The target is the phage head closure protein from Paracoccus.

Target sequence: MIRSGDLSKLVVFLAPFKETDANGKRIQRYEQRFSDWAHVRPLRGGEAVMQSRLASKGPAIVTIIFSAEGFQITSEWRVDIDGRVYDLKEDPREAQGGAVLEMLVERVG

Starting binder: MSLFEKLLKEIEKYYLKEGFSEEEIDRSTGKLREKIKNGEATKEEKKAVIKAYQAYLKALENQ

Predicted starting complex, target first:
Amino acid sequence: MIRSGDLSKLVVFLAPFKETDANGKRIQRYEQRFSDWAHVRPLRGGEAVMQSRLASKGPAIVTIIFSAEGFQITSEWRVDIDGRVYDLKEDPREAQGGAVLEMLVERVG
Amino acid sequence: MSLFEKLLKEIEKYYLKEGFSEEEIDRSTGKLREKIKNGEATKEEKKAVIKAYQAYLKALENQ
């Protein structure tokens, strides 16, 4: 259960958008949409294996308090935690009676 | 007080009971509360309030 003081890490939420590169190719880029204080729980052992096929990708659960900005997050978004970029693996889910949004993330690359 | 203001206040009281501080809650919902009060909340922002309220009601049902 997440409580006061557990939201100790500032996470940058990156929303996707499409643009055209110099060669005319459509590519997906990411822009910072908002930042929020979050709890970041690294997944370990068997939990990491069950939640991620590539445990070396540093799977983790990111949790924030409900917000209008947070409700816009989808599995196409990325997050930046401590200068490292992560993909979301699923849409955020509600937990703790809707007080928080939880999302599974995995390091890009 | 509008319906959405009443719903959001009830949700925020619940978040206090869940162990979050007033400061943490205000950082997350304070701007939305202001927009609702001023009639500036978008459809999507109002939908977010409804979804949060539904999750809260579901949590109460399981107690």

All structures and binding outcomes here are computed predictions, not measurements.

## S28->N and A52->V

Checked in silico, S28->N with A52->V looks like a large downgrade in binding. In the starting design, S28 on binder helix 2 rests against target I65, and A52 on helix 3 against target F66. Larger side chains might crowd these contacts, but the mutant has no reliable pose, and neither change can be blamed alone.

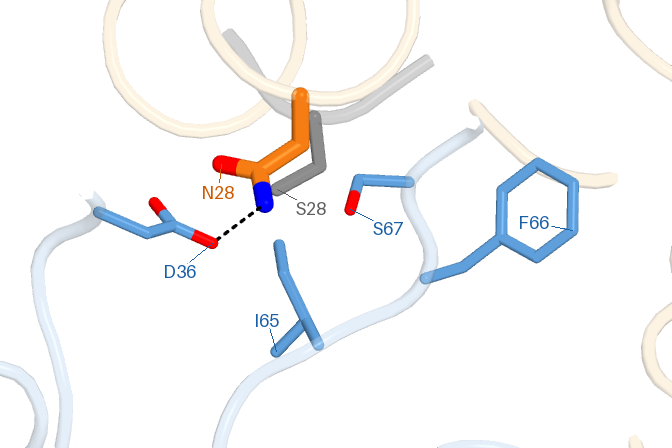
S28->N near target D36, I65, F66 and S67, with the old side chain gray, the new one orange and target residues blue. Only one of the repeated predictions is pictured each time, with dashes for its possible hydrogen bonds; some don't hold up in repeat predictions, and the text doesn't count them.

## S28->Y and A59->H

With S28->Y and A59->H, the binder is predicted to hold the target much more loosely. Rings replace two small side chains, one against target I65 and one on helix 3 grazing target G97. Bulk is a plausible problem, though no dependable pose emerges to show where.

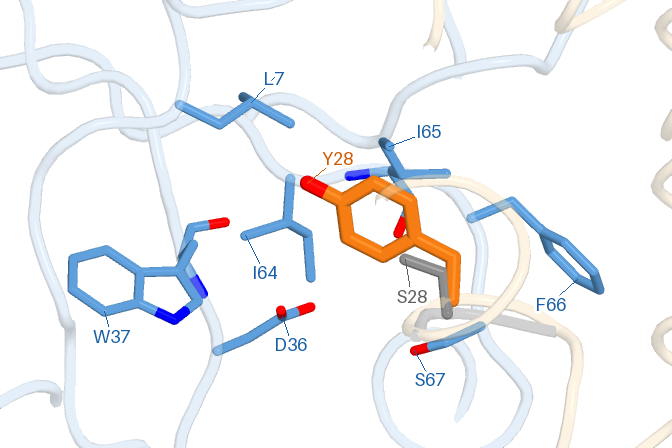
S28->Y overlaid on the earlier pose, near target W37, I65 and F66.

## Y15->F and E45->A

The mutant carrying Y15->F and E45->A shows a large loss in predicted affinity. On binder helix 1, Y15 touches target I65, F66, G98 and A99 and hydrogen-bonds to the G98 backbone, while E45 on helix 3 only brushes target A68. Phenylalanine lacks tyrosine's hydroxyl, but with two changes and an uncertain pose, the cause stays open.

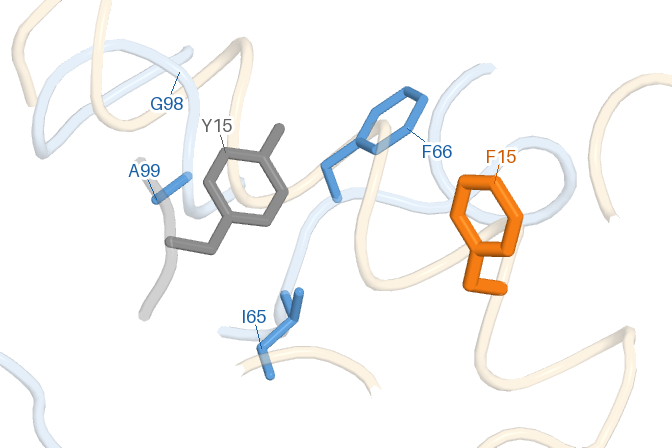
Y15->F overlaid on the earlier pose, near target I65, F66, G98 and A99.

## E24->D

Predicted binding under E24->D is greatly improved. On binder helix 2, E24 hydrogen-bonds to target S4 and the G5 backbone. Aspartate, one carbon shorter, keeps only the S4 bond, but binder S21 now bonds to S4 too, and binder F20 reaches target A99, although Y15 leaves I65. The shorter acid probably lets the neighboring loop settle against the target. This mutant becomes the current lead.

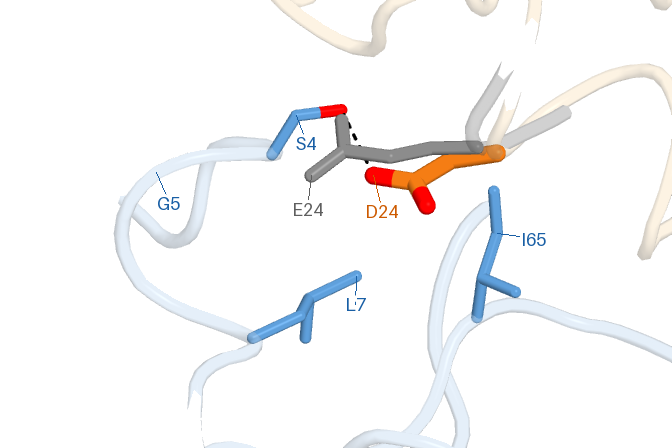
E24->D near target S4, G5, L7 and I65.

## D24->W

Judged against the current lead, the D24->W mutant has a far looser predicted hold. No credible pose is found. Tryptophan removes the carboxylate that bonds to target S4 and probably overfills the site.

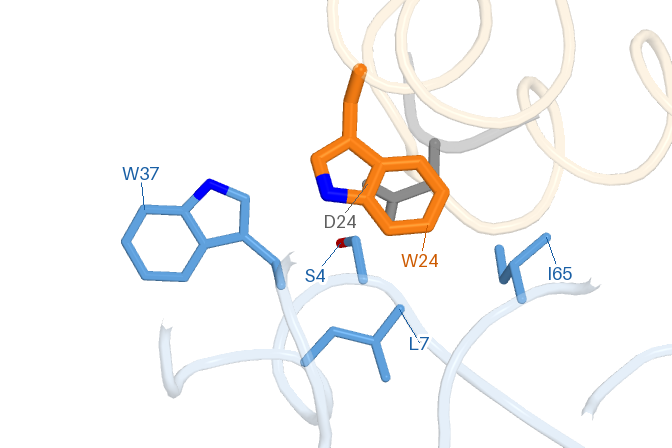
D24->W near target S4, L7, W37 and I65.

## D24->K and A55->L

Next come D24->K and A55->L, and predicted affinity worsens sharply. A long, positive side chain replaces the acid bonded to target S4, while leucine enlarges a helix 3 residue that skims target E94, G97 and G98. Either could be responsible, and the binder's placement is too uncertain to tell.

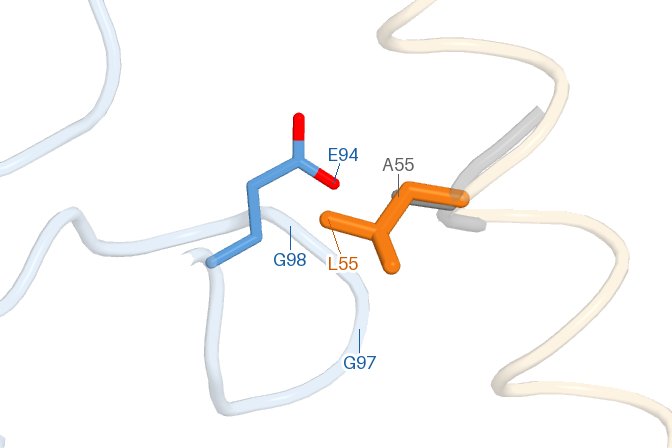
A55->L overlaid on the earlier pose, near target E94, G97 and G98.

## S28->L

In silico, S28->L looks like a major binding downgrade, with no trustworthy pose. In the current lead, S28 touches target I65 and hydrogen-bonds to the F66 backbone. Leucine might seem a good partner for I65, but this spot appears to prefer a compact, polar side chain.

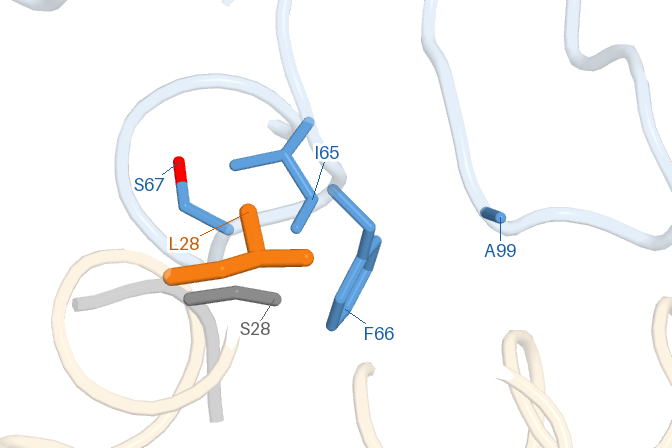
S28->L overlaid on the earlier pose, near target I65, F66, S67 and A99.

## K51->A and A52->L

Given K51->A and A52->L on helix 3, the binder is expected to bind much more loosely. Position 51 keeps target F71 but loses E94. L52 adds target G98 to its F66 contact, yet binder Y15 and T29 lose F66, and F20 loses target L7. Leucine may wedge the surfaces apart, though shortening the lysine could also matter.

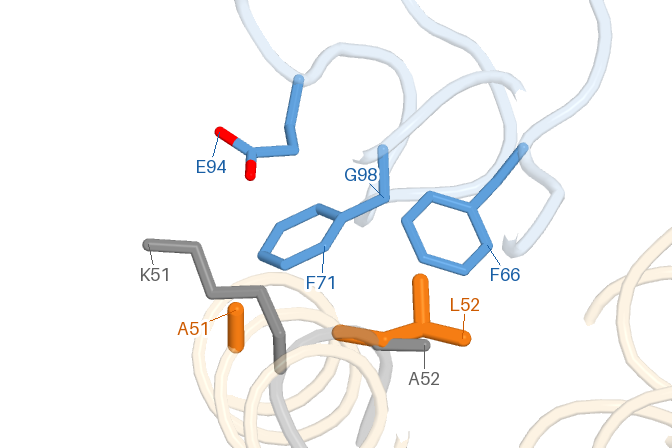
K51->A and A52->L near target F66, F71, E94 and G98.

## Y56->H

The Y56->H mutant gives a steep drop in predicted affinity. On binder helix 3, Y56 shares a backbone-to-backbone hydrogen bond with target G97, which H56 hardly reaches. Binder D24 gains a contact with target I65. Since the lost bond belongs to the backbone, the tyrosine ring may help indirectly, by positioning the helix.

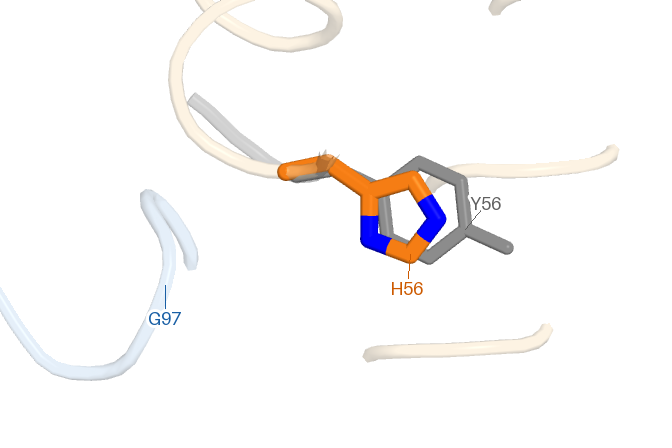
Y56->H near target G97.

## D24->E and A48->K

Under D24->E and A48->K, modelled binding is severely impaired, and the pose is unresolved. The first change undoes the earlier gain near target S4. The second puts a long, charged side chain where helix 3 meets target F66 and F71, probably a poor fit, though its share of the loss is unknown.

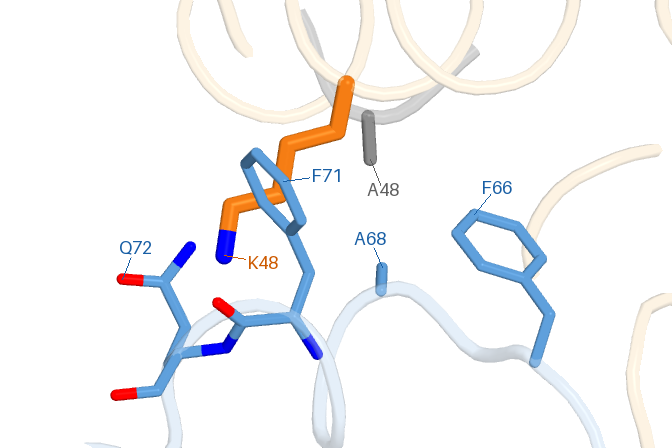
A48->K overlaid on the earlier pose, near target F66, A68, F71 and Q72.

## A48->T

Compared with the current lead, the A48->T mutant's computed grip is much looser. Threonine keeps target F66 but trades F71 for A68. Even this modest, branched enlargement seems to disturb the fit that alanine makes against the two aromatic rings.

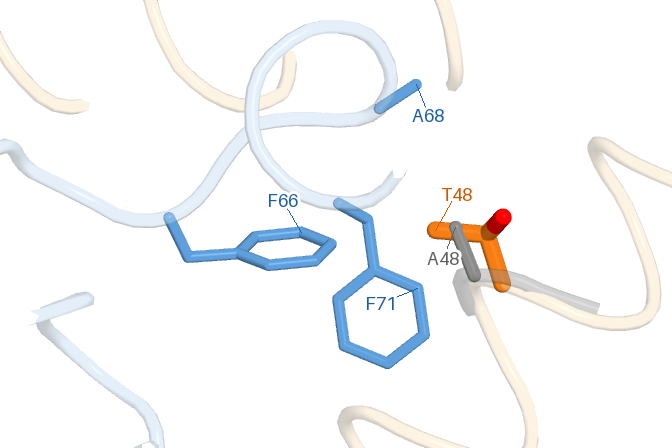
A48->T near target F66, A68 and F71.

## K31->R

For K31->R, predicted affinity is roughly maintained. K31 on binder helix 2 forms a salt bridge with target E69, whereas arginine finds no lasting partner, and binder Y15 also loses F66. The bridge apparently contributes little, as is common for exposed charge pairs. The current lead keeps K31.

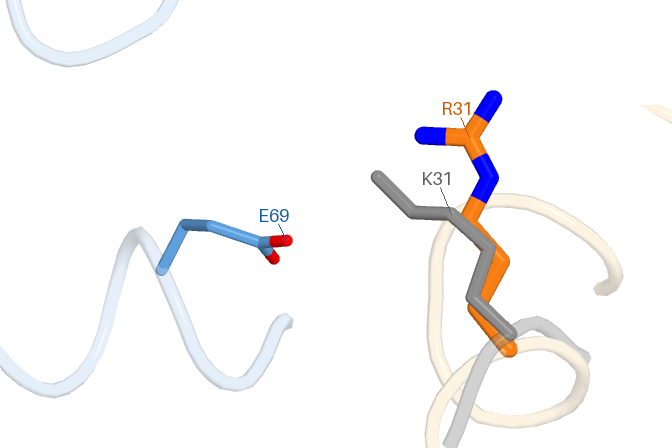
K31->R near target E69.

## E44->I and A55->S

Checked in silico, E44->I with A55->S looks like a clear binding upgrade. On helix 3, E44 scarcely reaches target Q72, while isoleucine lies against both F71 and Q72, giving the aromatic ring a nonpolar neighbor. Serine turns a glancing contact with target E94 into a hydrogen bond.

Binder Y14 also gains a bond to the target's Q96 backbone and E45 meets A68, while Y15 trades F66 and G98 for I65. Either change could drive the gain, and both pass into the current lead.

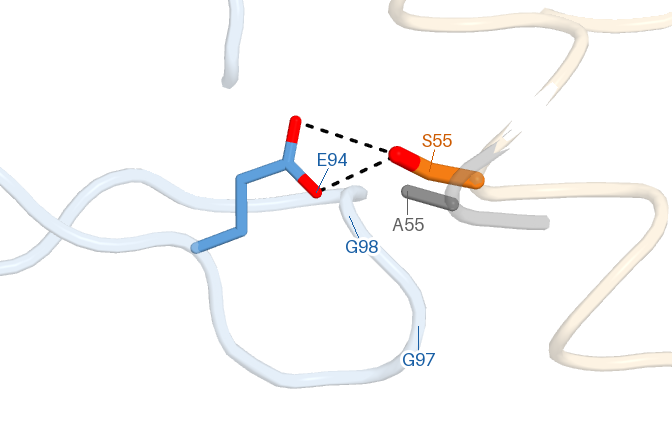
A55->S near target E94, G97 and G98.

## G19->W and K47->I

With G19->W and K47->I, predicted binding is far looser. In the binder's loop, W19 keeps glycine's backbone bond to target S4 and adds contacts with M1, R3, Q96 and A99. However, I47 on helix 3 gives up lysine's contact with target F71, the binder shifts, and its Y14 loses Q96 and G97. New contacts may count for little when they come with a displaced interface.

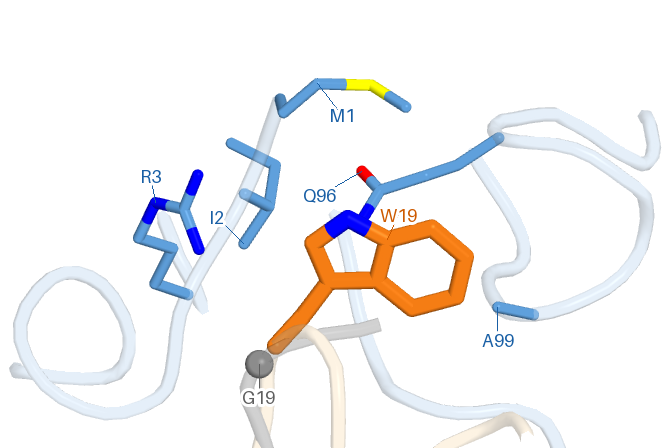
G19->W near target M1, R3, Q96 and A99.

## Y15->F and S28->N

Combining Y15->F and S28->N leaves predicted affinity about level. F15 keeps target A99 and exchanges I65 for F66 and G98. N28 still touches I65, reaches S67, and hydrogen-bonds to target D36 and the I65 backbone, a good use of its amide.

Both changes appeared in much poorer mutants, so those losses may reflect their partners, A52->V and E45->A, or the different background. Neither change is carried forward.

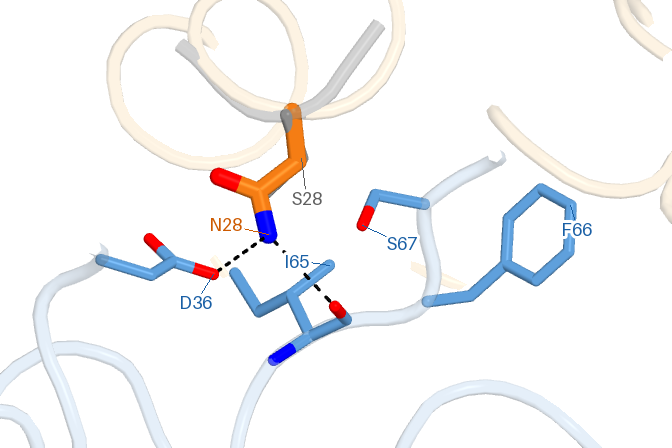
S28->N near target D36, I65, F66 and S67.

## A59->S

Under A59->S, predicted binding is essentially preserved. Alanine rests on target G97, and serine makes only faint contact, suggesting that this end of helix 3 tolerates either small residue. A59 stays.

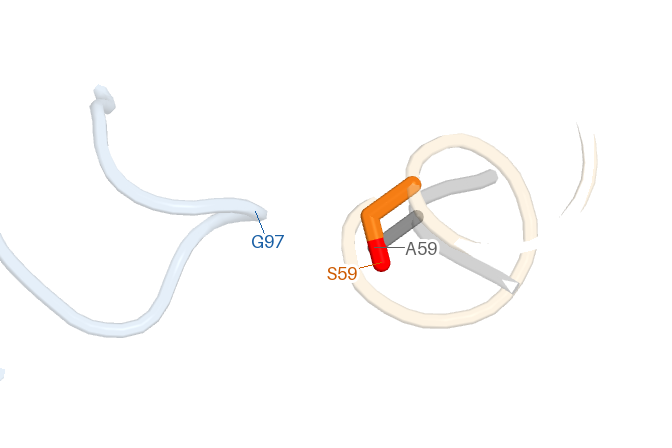
A59->S near target G97.

## I44->R and A59->E

Against the current lead, the mutant with I44->R and A59->E has a much weaker modelled hold. R44 keeps target Q72 but loses F71, while E59 still touches G97. Binder E45 and K51 also lose target A68 and F66, respectively. Weaker nonpolar packing along helix 3 is a plausible cause, though the new acid may contribute.

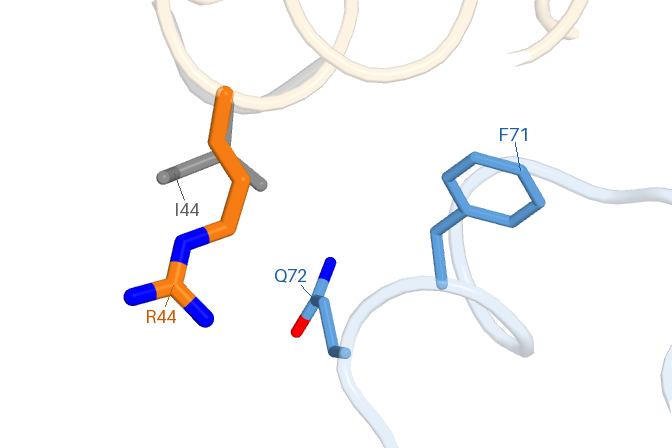
I44->R near target F71 and Q72.

## K51->G

With K51->G, predicted affinity plainly worsens. Here lysine does two jobs: its carbon chain lies against target F66 and F71, and its charged tip pairs with E94. Glycine does neither and may also destabilize the helix. Binder Y15 regains F66 and its G98 bond, apparently without compensating.

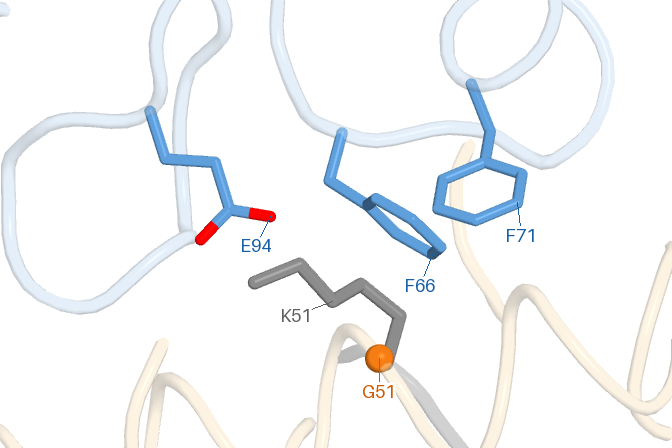
K51->G near target F66, F71 and E94.

## R27->F and I44->R

In silico, R27->F with I44->R looks like a substantial binding downgrade. On helix 2, F27 touches target D36 and W37 but cannot form arginine's salt bridge to D36. R44 again loses target F71, as does binder K47. Since I44->R also appears in another poor mutant, the cost of the lost bridge alone is unclear.

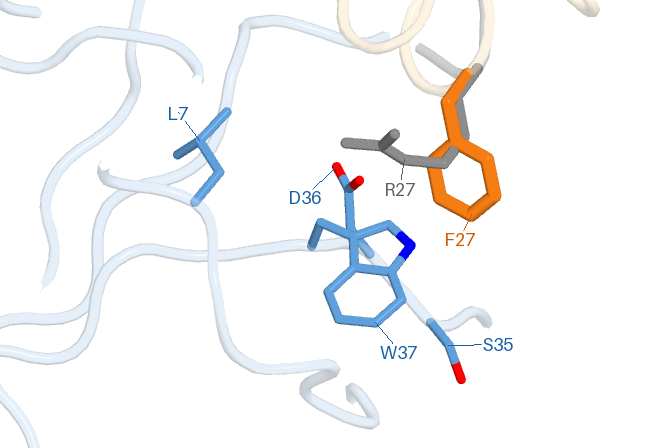
R27->F near target L7, S35, D36 and W37.

## What the predictions favor

The best design carries E24->D, E44->I and A55->S. It is predicted to bind far better than the starting binder, with a confidently modelled interface.

Final binder: MSLFEKLLKEIEKYYLKEGFSEEDIDRSTGKLREKIKNGEATKIEKKAVIKAYQSYLKALENQ

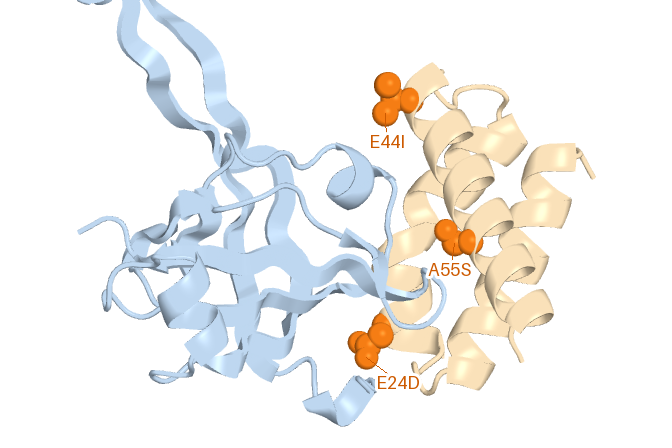
The whole final complex, with the target pale blue, the binder pale orange and the side chains that differ from the start as orange spheres.

Near target S4, the predictions favor a short acid at binder position 24, supported by hydrogen bonds from G19 and S21. Binder F20 covers the adjoining patch of target I2, L7, I65 and V100. An aromatic residue at binder 15 and a compact polar one at 28 suit the surface around target I65, while binder R27 pairs with target D36.

Along target F66 and F71, the favored binder has alanines at 48 and 52, a nonpolar side chain at 44, and lysine at 51 reaching target E94. Serine at 55 also bonds to E94, though its benefit is seen only together with I44. Near target G97, the predictions favor keeping binder Y56 and a small residue at 59.

They argue against bulk at binder 24 and 28, enlarging A48, and removing the K51 side chain. Larger residues at 52 and arginine at 44 also look unfavorable, although these appear only alongside other changes.